User: The target is the bacterial recombination protein RecR.

Target sequence: MTDQADCINCNDPSRKMNIICVVETQQDVFYVEKSGYRGIYHVLDGLVSPLDGIGEDDLNINNLLNRLISVDEVILALPFSVEGEATSYLIKDKIKQFNVKISRPAKGLPAGIGIEYVDKFTLQNSFDERVEIDD

Starting binder: SIELKIILSSLKTYIKQYANLVKEYEEAKKKDKKKAKEILEELKENRKEYKKEFKLFEEKASQ

Co-folded model of the target and the binder:
């Protein structure tokens, strides 16, 4: 049964329901979980790429906007890449009209708590994105 | 290393430029198709340069 009414994090009483971490793929959830992050997730299932014909309407962005009503903070945990940063800027532009705090972790897969650091890039994130392309 | 730090700074520059061009493209694509086409060419060149610089980063990081 693929019932989406039961969110993965909704039955965990220790989870913070007012913080959403936006990730590109379901695999990214596993990596962020290892950081000790205890909020909920939103999976885009892609990144904006005009050169590849992937626009904002092809991504799971409208569902994200619908979820922001009860949310105080959005963490943009997208890859450190041209596509990831372009998608981050697009999402920031779309959600700035809501009363939400927008943050990002340090580049790479630091603990989700490192959201105040935005100036580091790690080889690990670059390889994770490459592995996904080869799959 | 200082060399890797310089390469990472260059990668950040290409990434920021790319993101700005995507914003311009999204504004232009419904209003001015010729401008949108010009921006796509700039995006293509930017991604090409990013990939060249990233390959250099991989080579240096693997040593």

All structures and binding effects here are model predictions, so experiments might show otherwise.

L8S and Y14Q in the binder: keep or toss, binding-wise?

Advisor: Either; predicted binding is about the same, so the starting design stays. Both positions lie in the binder's first helix. Position 8 makes no lasting target contact, and position 14 only grazes target Val82 as either tyrosine or glutamine.

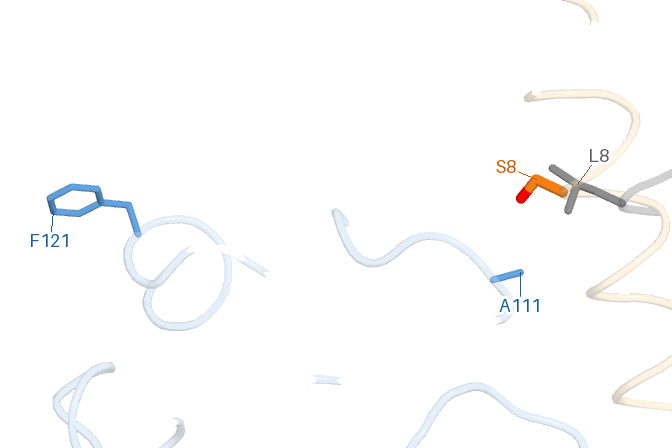
L8S near target Ala111 and Phe121, with the old side chain gray, the new one orange and target residues blue. Dashes in these pictures mark polar contacts in a single prediction; the text follows the consensus of the predictions, so the two can differ.

User: Determine whether binding rises after N20D and A61L.

Advisor: No, it is predicted to stay flat, and neither is retained. These positions, one on each helix, have no stable contact with RecR before or after.

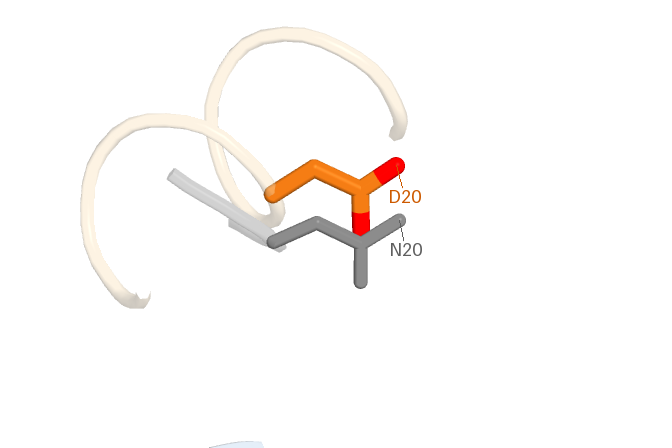
N20D, with no target residue near enough to draw.

User: Could K12E and F57L weaken the interaction with the target?

Advisor: Unlikely; it is expected to stay similar, so the starting design stands. Binder Glu12 and Leu57 merely brush target Lys107 and Ala111, respectively, where their predecessors made no steady contact. Binder Tyr50 also picks up target Ser81, without evident benefit.

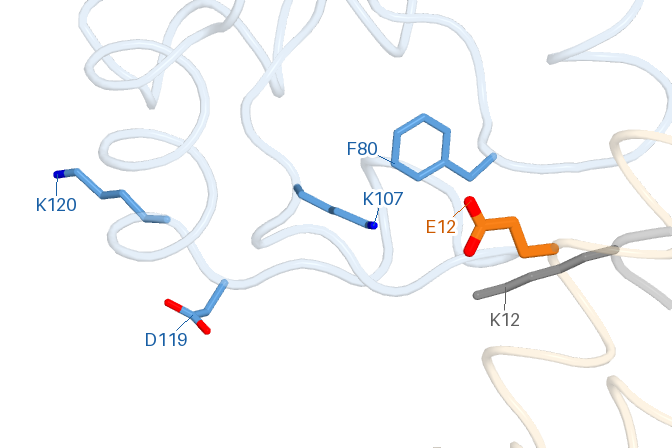
K12E with target Phe80, Lys107, Asp119 and Lys120.

User: Y50F and F57Y: keep or toss?

Advisor: Keep; predicted binding improves, making this the best design so far. In the binder's second helix, Tyr50 rested only on target Val82, whereas Phe50 lies against Phe80, Ser81 and Val82. Losing the hydroxyl may suit this largely nonpolar patch. Binder Leu40 also gains target Leu51, and binder Phe54 gains target Ala111. Position 57 stays off the interface, though its effect is not isolated.

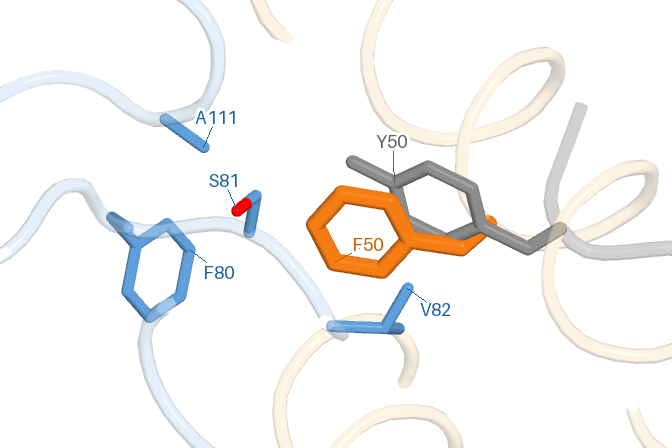
Y50F with target Phe80, Ser81, Val82 and Ala111.

User: Does binding rise after S1N and F50Y?

Advisor: No, computed binding falls, and both are dropped. Restoring binder Tyr50 gives up target Phe80 and Ser81, leaving Val82. Position 1, at the binder's tip, makes no steady contact either way, so the hydroxyl is the likelier cause.

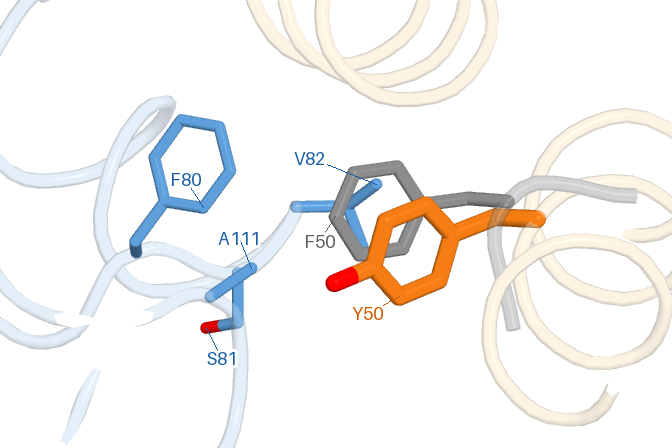
F50Y with target Phe80, Ser81, Val82 and Ala111.

User: Could I15V and A19V weaken the interaction?

Advisor: Unlikely; they are predicted to strengthen it, and both carry forward. In the binder's first helix, Ile15 touched target Phe80, Val82, Glu85 and Tyr89, while Val15 keeps only Glu85. Binder Val19 adds target Leu90 to alanine's contacts with Ala86 and Tyr89.

Binder Phe50 loses target Phe80, but binder Tyr18 now hydrogen-bonds to the backbone of target Val48, a residue that binder Val22 also reaches. Shrinking one side chain while enlarging the other may seat the helix better.

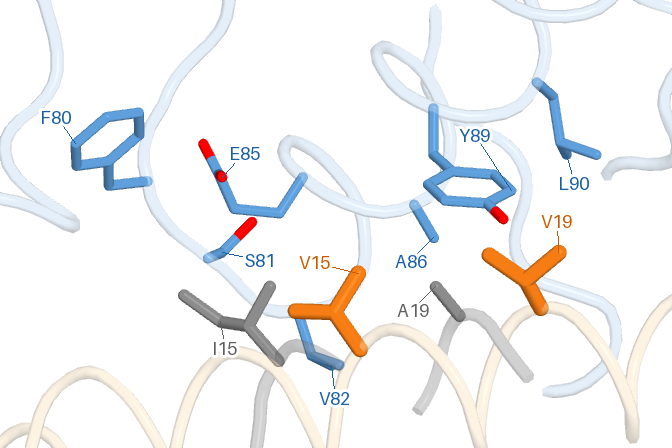
I15V and A19V with target Phe80, Val82, Glu85, Ala86, Tyr89 and Leu90.

User: V19A and F50Y: keep or toss?

Advisor: Toss; predicted binding worsens sharply. Binder Ala19 no longer reaches target Leu90, and binder Tyr18 loses its hydrogen bond. Binder Tyr50 keeps target Ser81 and Val82 and even bonds to the backbone of target Phe80, so a new hydrogen bond does not guarantee a better design.

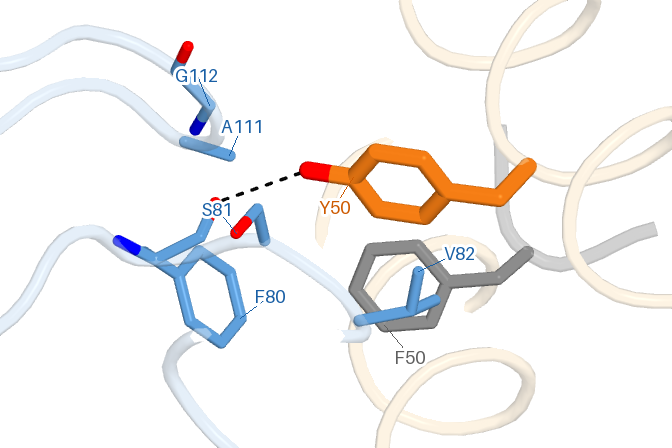
F50Y with target Phe80, Ser81, Val82, Ala111 and Gly112.

User: Determine whether binding rises after V15I and A22 replacing valine, that is, V22A.

Advisor: No, it falls in the model, so both valines stay. Binder Ile15 regains target Phe80 and Val82, but binder Ala22 loses target Val48 and only skims Pro50. Alanine may be too short to cover this patch, although the substitutions are not separated.

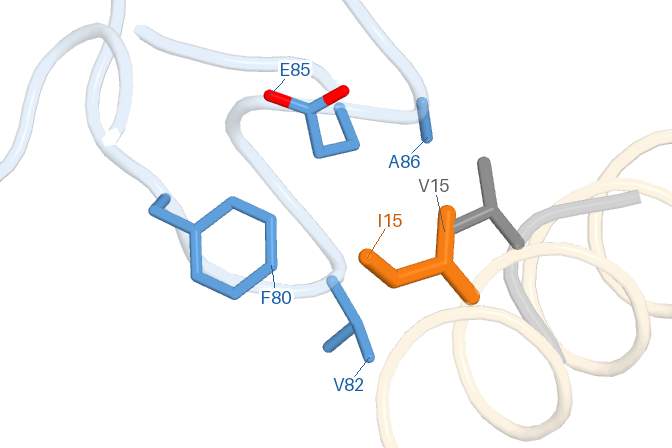
V15I with target Phe80, Val82, Glu85 and Ala86.

User: Could F50Q and Y57K weaken the interaction?

Advisor: Yes, a large loss is predicted, and both are discarded. Binder Gln50 keeps target Val82 but loses Ser81, while position 57 remains out of contact. The binder shifts, and its Tyr18 and Val22 let go of target Val48. A flexible, polar glutamine probably replaces the ring's broad surface poorly.

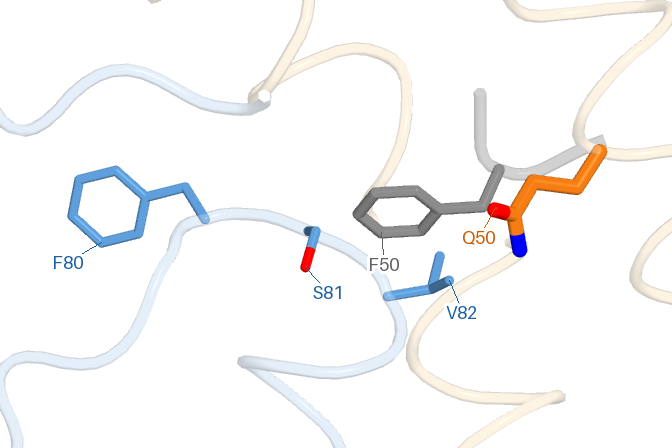
F50Q with target Phe80, Ser81 and Val82.

User: Y25F and L43K: keep or toss?

Advisor: Toss; predicted binding is far worse. Binder Tyr25 sat against target Pro50, and binder Leu43 against target Pro50 and Leu51. The variant cannot be placed reliably, so its contacts are unknown. Putting a charged lysine against that hydrophobic patch is a plausible cause, but the lost tyrosine hydroxyl could also matter.

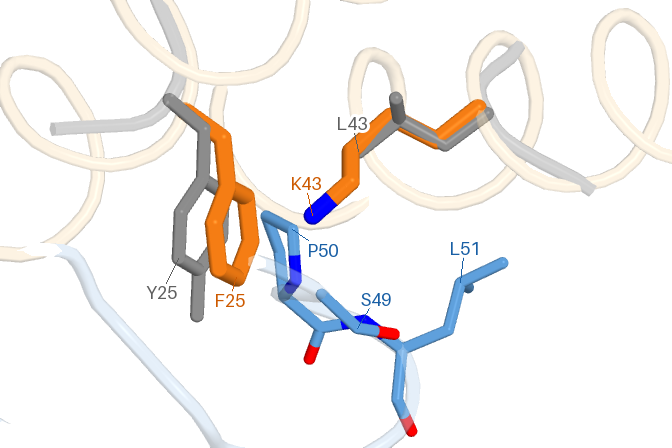
L43K and Y25F laid onto the earlier design's pose, with target Ser49, Pro50 and Leu51.

User: Does binding rise after R47K and F54Q?

Advisor: No, it is expected to fall, and neither is kept. In the second helix, binder Lys47 preserves arginine's salt bridge to target Glu83 and contact with Val82, but packs against Glu83 instead of Leu51. Binder Gln54 adds target Gly112 to Ala111, yet gives up an aromatic ring. Either arginine's reach or that ring may be missed.

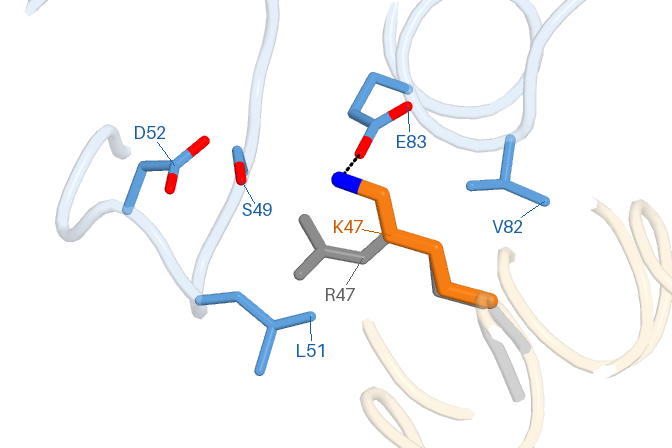
R47K with target Leu51, Asp52, Val82 and Glu83.

User: Could R47M and F54L weaken the interaction?

Advisor: Yes, they likely weaken it greatly in the model, so both go. Binder Leu54 still meets target Ala111, but uncharged binder Met47 loses target Leu51 and the Glu83 salt bridge. The contacts with target Val48 vanish, and binder Glu26 sits near the like-charged target Glu56. The steeper drop than with lysine suggests that positive charge at position 47 matters.

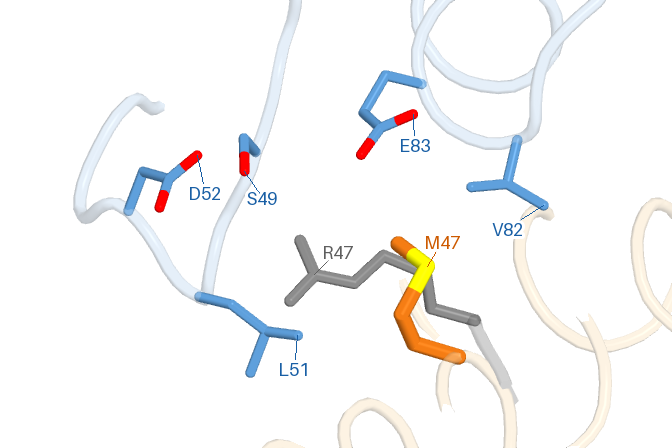
R47M with target Leu51, Asp52, Val82 and Glu83.

User: R47L and F54Y: keep or toss?

Advisor: Toss; computed binding worsens greatly. Binder Leu47 has no salt bridge and hardly reaches target Leu51 and Val82, and the contacts with target Val48 disappear again. Binder Tyr54 adds a backbone hydrogen bond to target Ala111 and contact with Gly112, apparently too little to compensate.

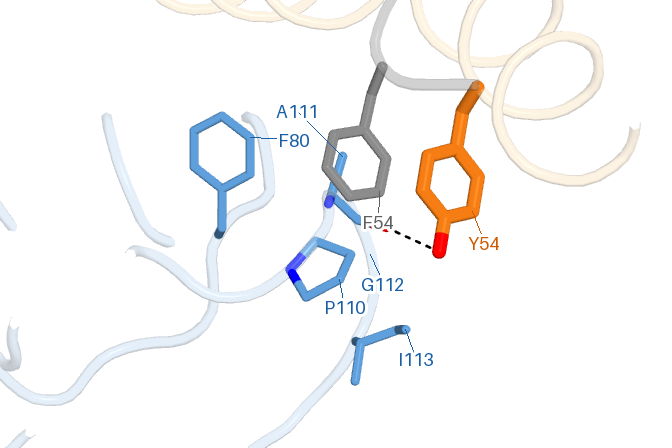
F54Y with target Phe80, Pro110, Ala111, Gly112 and Ile113.

User: Determine whether binding rises after Y18H and R47K.

Advisor: No, it is predicted to fall steeply, and both are rejected. Binder Lys47 again keeps the salt bridge but loses target Leu51. Binder His18 retains target Val82 while losing Ala86 and the bond to the Val48 backbone, probably because histidine cannot reach as far as tyrosine's hydroxyl.

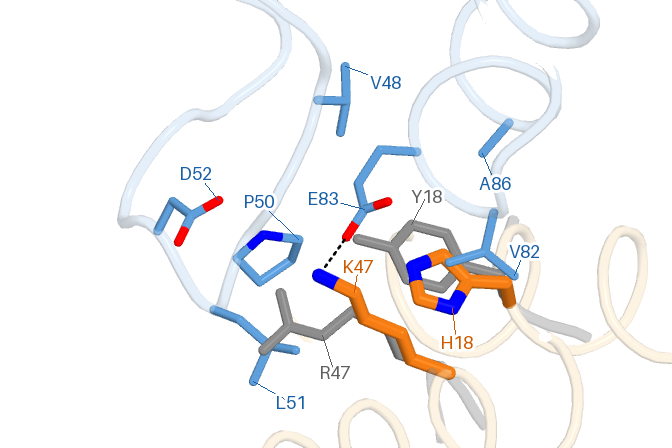
R47K and Y18H with target Val48, Leu51, Val82, Glu83 and Ala86.

User: Could K16L and K23H weaken the interaction?

Advisor: Unlikely; it is modelled as stronger, and both join the best design so far. In the first helix, binder Lys16 had no stable contact, whereas Leu16 lies against target Tyr89. Position 23 only grazes target Leu90 either way. Leucine's nonpolar contact with the ring is the likelier explanation, though it is not tested alone.

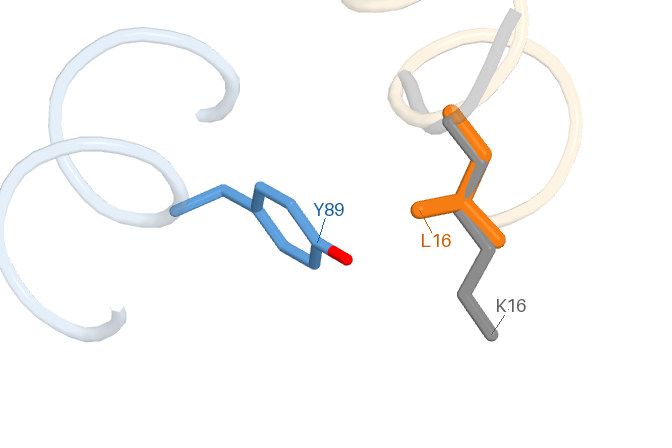
K16L with target Tyr89.

User: L11M and E58Y: keep or toss?

Advisor: Either; predicted binding hardly changes, so neither is adopted. Binder Met11 reaches target Phe80, which leucine did not, while binder Tyr58 loses glutamate's faint touch on target Ala111. The added contact brings no clear gain.

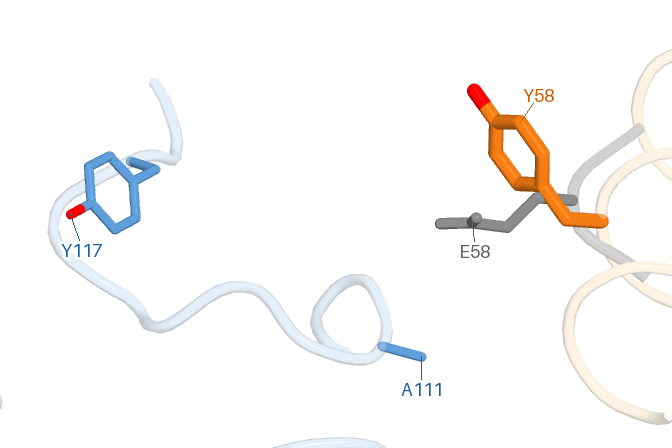
E58Y with target Ala111 and Tyr117.

User: Does binding rise after V15F and L16I?

Advisor: No, modelled binding falls, and both are dropped. Binder Phe15 keeps target Glu85 and trades Ala86 for Ser81 and Val82, while binder Ile16 loses target Tyr89. The binder moves and loses its hold on target Val48. The bulky ring may push the helix out of place, or isoleucine may fit less well than leucine.

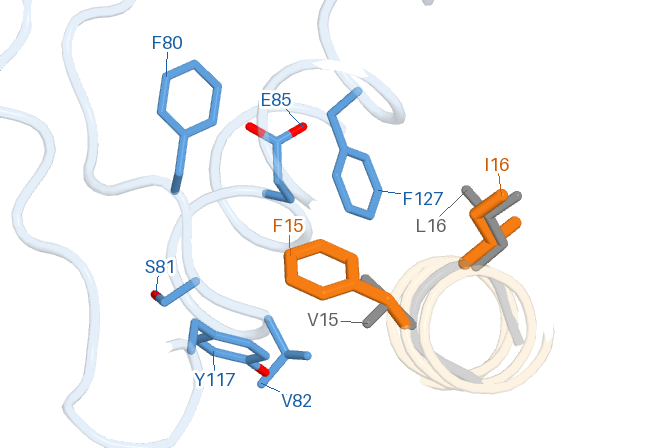
V15F and L16I, with the old binder laid onto the new pose, near target Phe80, Ser81, Val82 and Glu85.

User: Could K5R and E58Y weaken the interaction?

Advisor: Unlikely; it is expected to stay similar, and neither carries forward. Binder position 5 remains off the interface, and Tyr58 again gives up only a marginal contact with target Ala111.

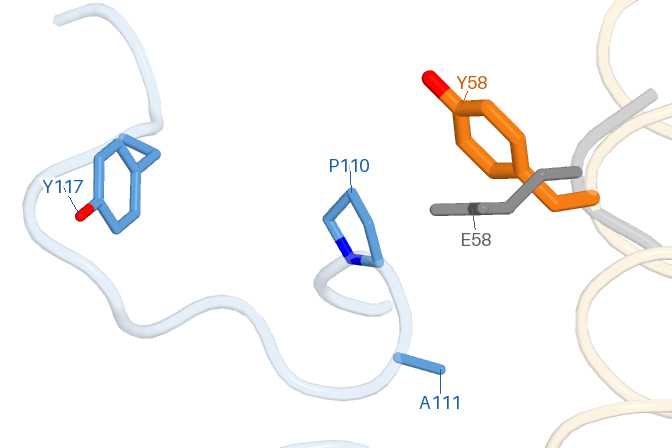
E58Y with target Pro110, Ala111 and Tyr117.

User: Which design is best overall, and what does this target want from a binder?

Advisor: The best design carries I15V, K16L, A19V, K23H, Y50F and F57Y: SIELKIILSSLKTYVLQYVNLVHEYEEAKKKDKKKAKEILEELKENRKEFKKEFKLYEEKASQ

It is predicted to bind far better than the start, with a confidently modelled interface.

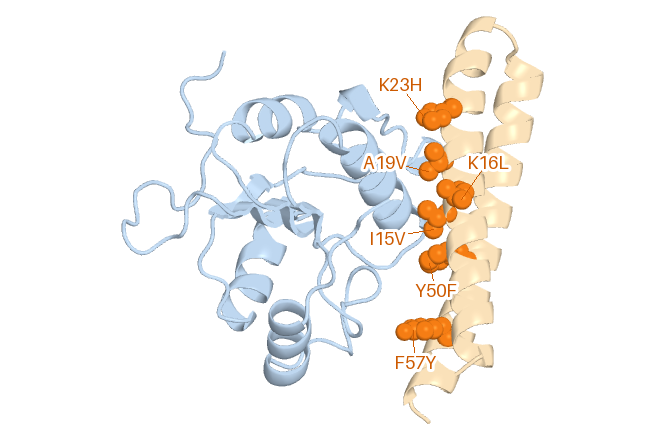
The final complex, with the target pale blue, the binder pale orange and side chains that differ from the start as orange spheres.

The predictions favor a mostly hydrophobic face spanning both helices. On the binder's first helix, that means compact valines at 15 and 19 against the target helix bearing Glu85, Ala86 and Tyr89, with leucine at 16 also meeting Tyr89. Binder Val22, Tyr25, Leu40, Leu43 and Lys44 cover the target's Pro50 and Leu51 patch. On the second helix, phenylalanines at 50 and 54 cover target Phe80 to Val82 and Ala111.

Two polar anchors are also favored: binder Tyr18 bonding to the backbone of target Val48, and binder Arg47 pairing with target Glu83.

Because substitutions come in pairs, what to avoid is an inference. The predictions disfavor variants with more bulk at binder position 15, shorter side chains at 18, 19 or 22, lysine at 43, tyrosine or glutamine at 50, or a replacement for Arg47, especially an uncharged one. Substitutions confined to the fringe of the interface or beyond make little predicted difference.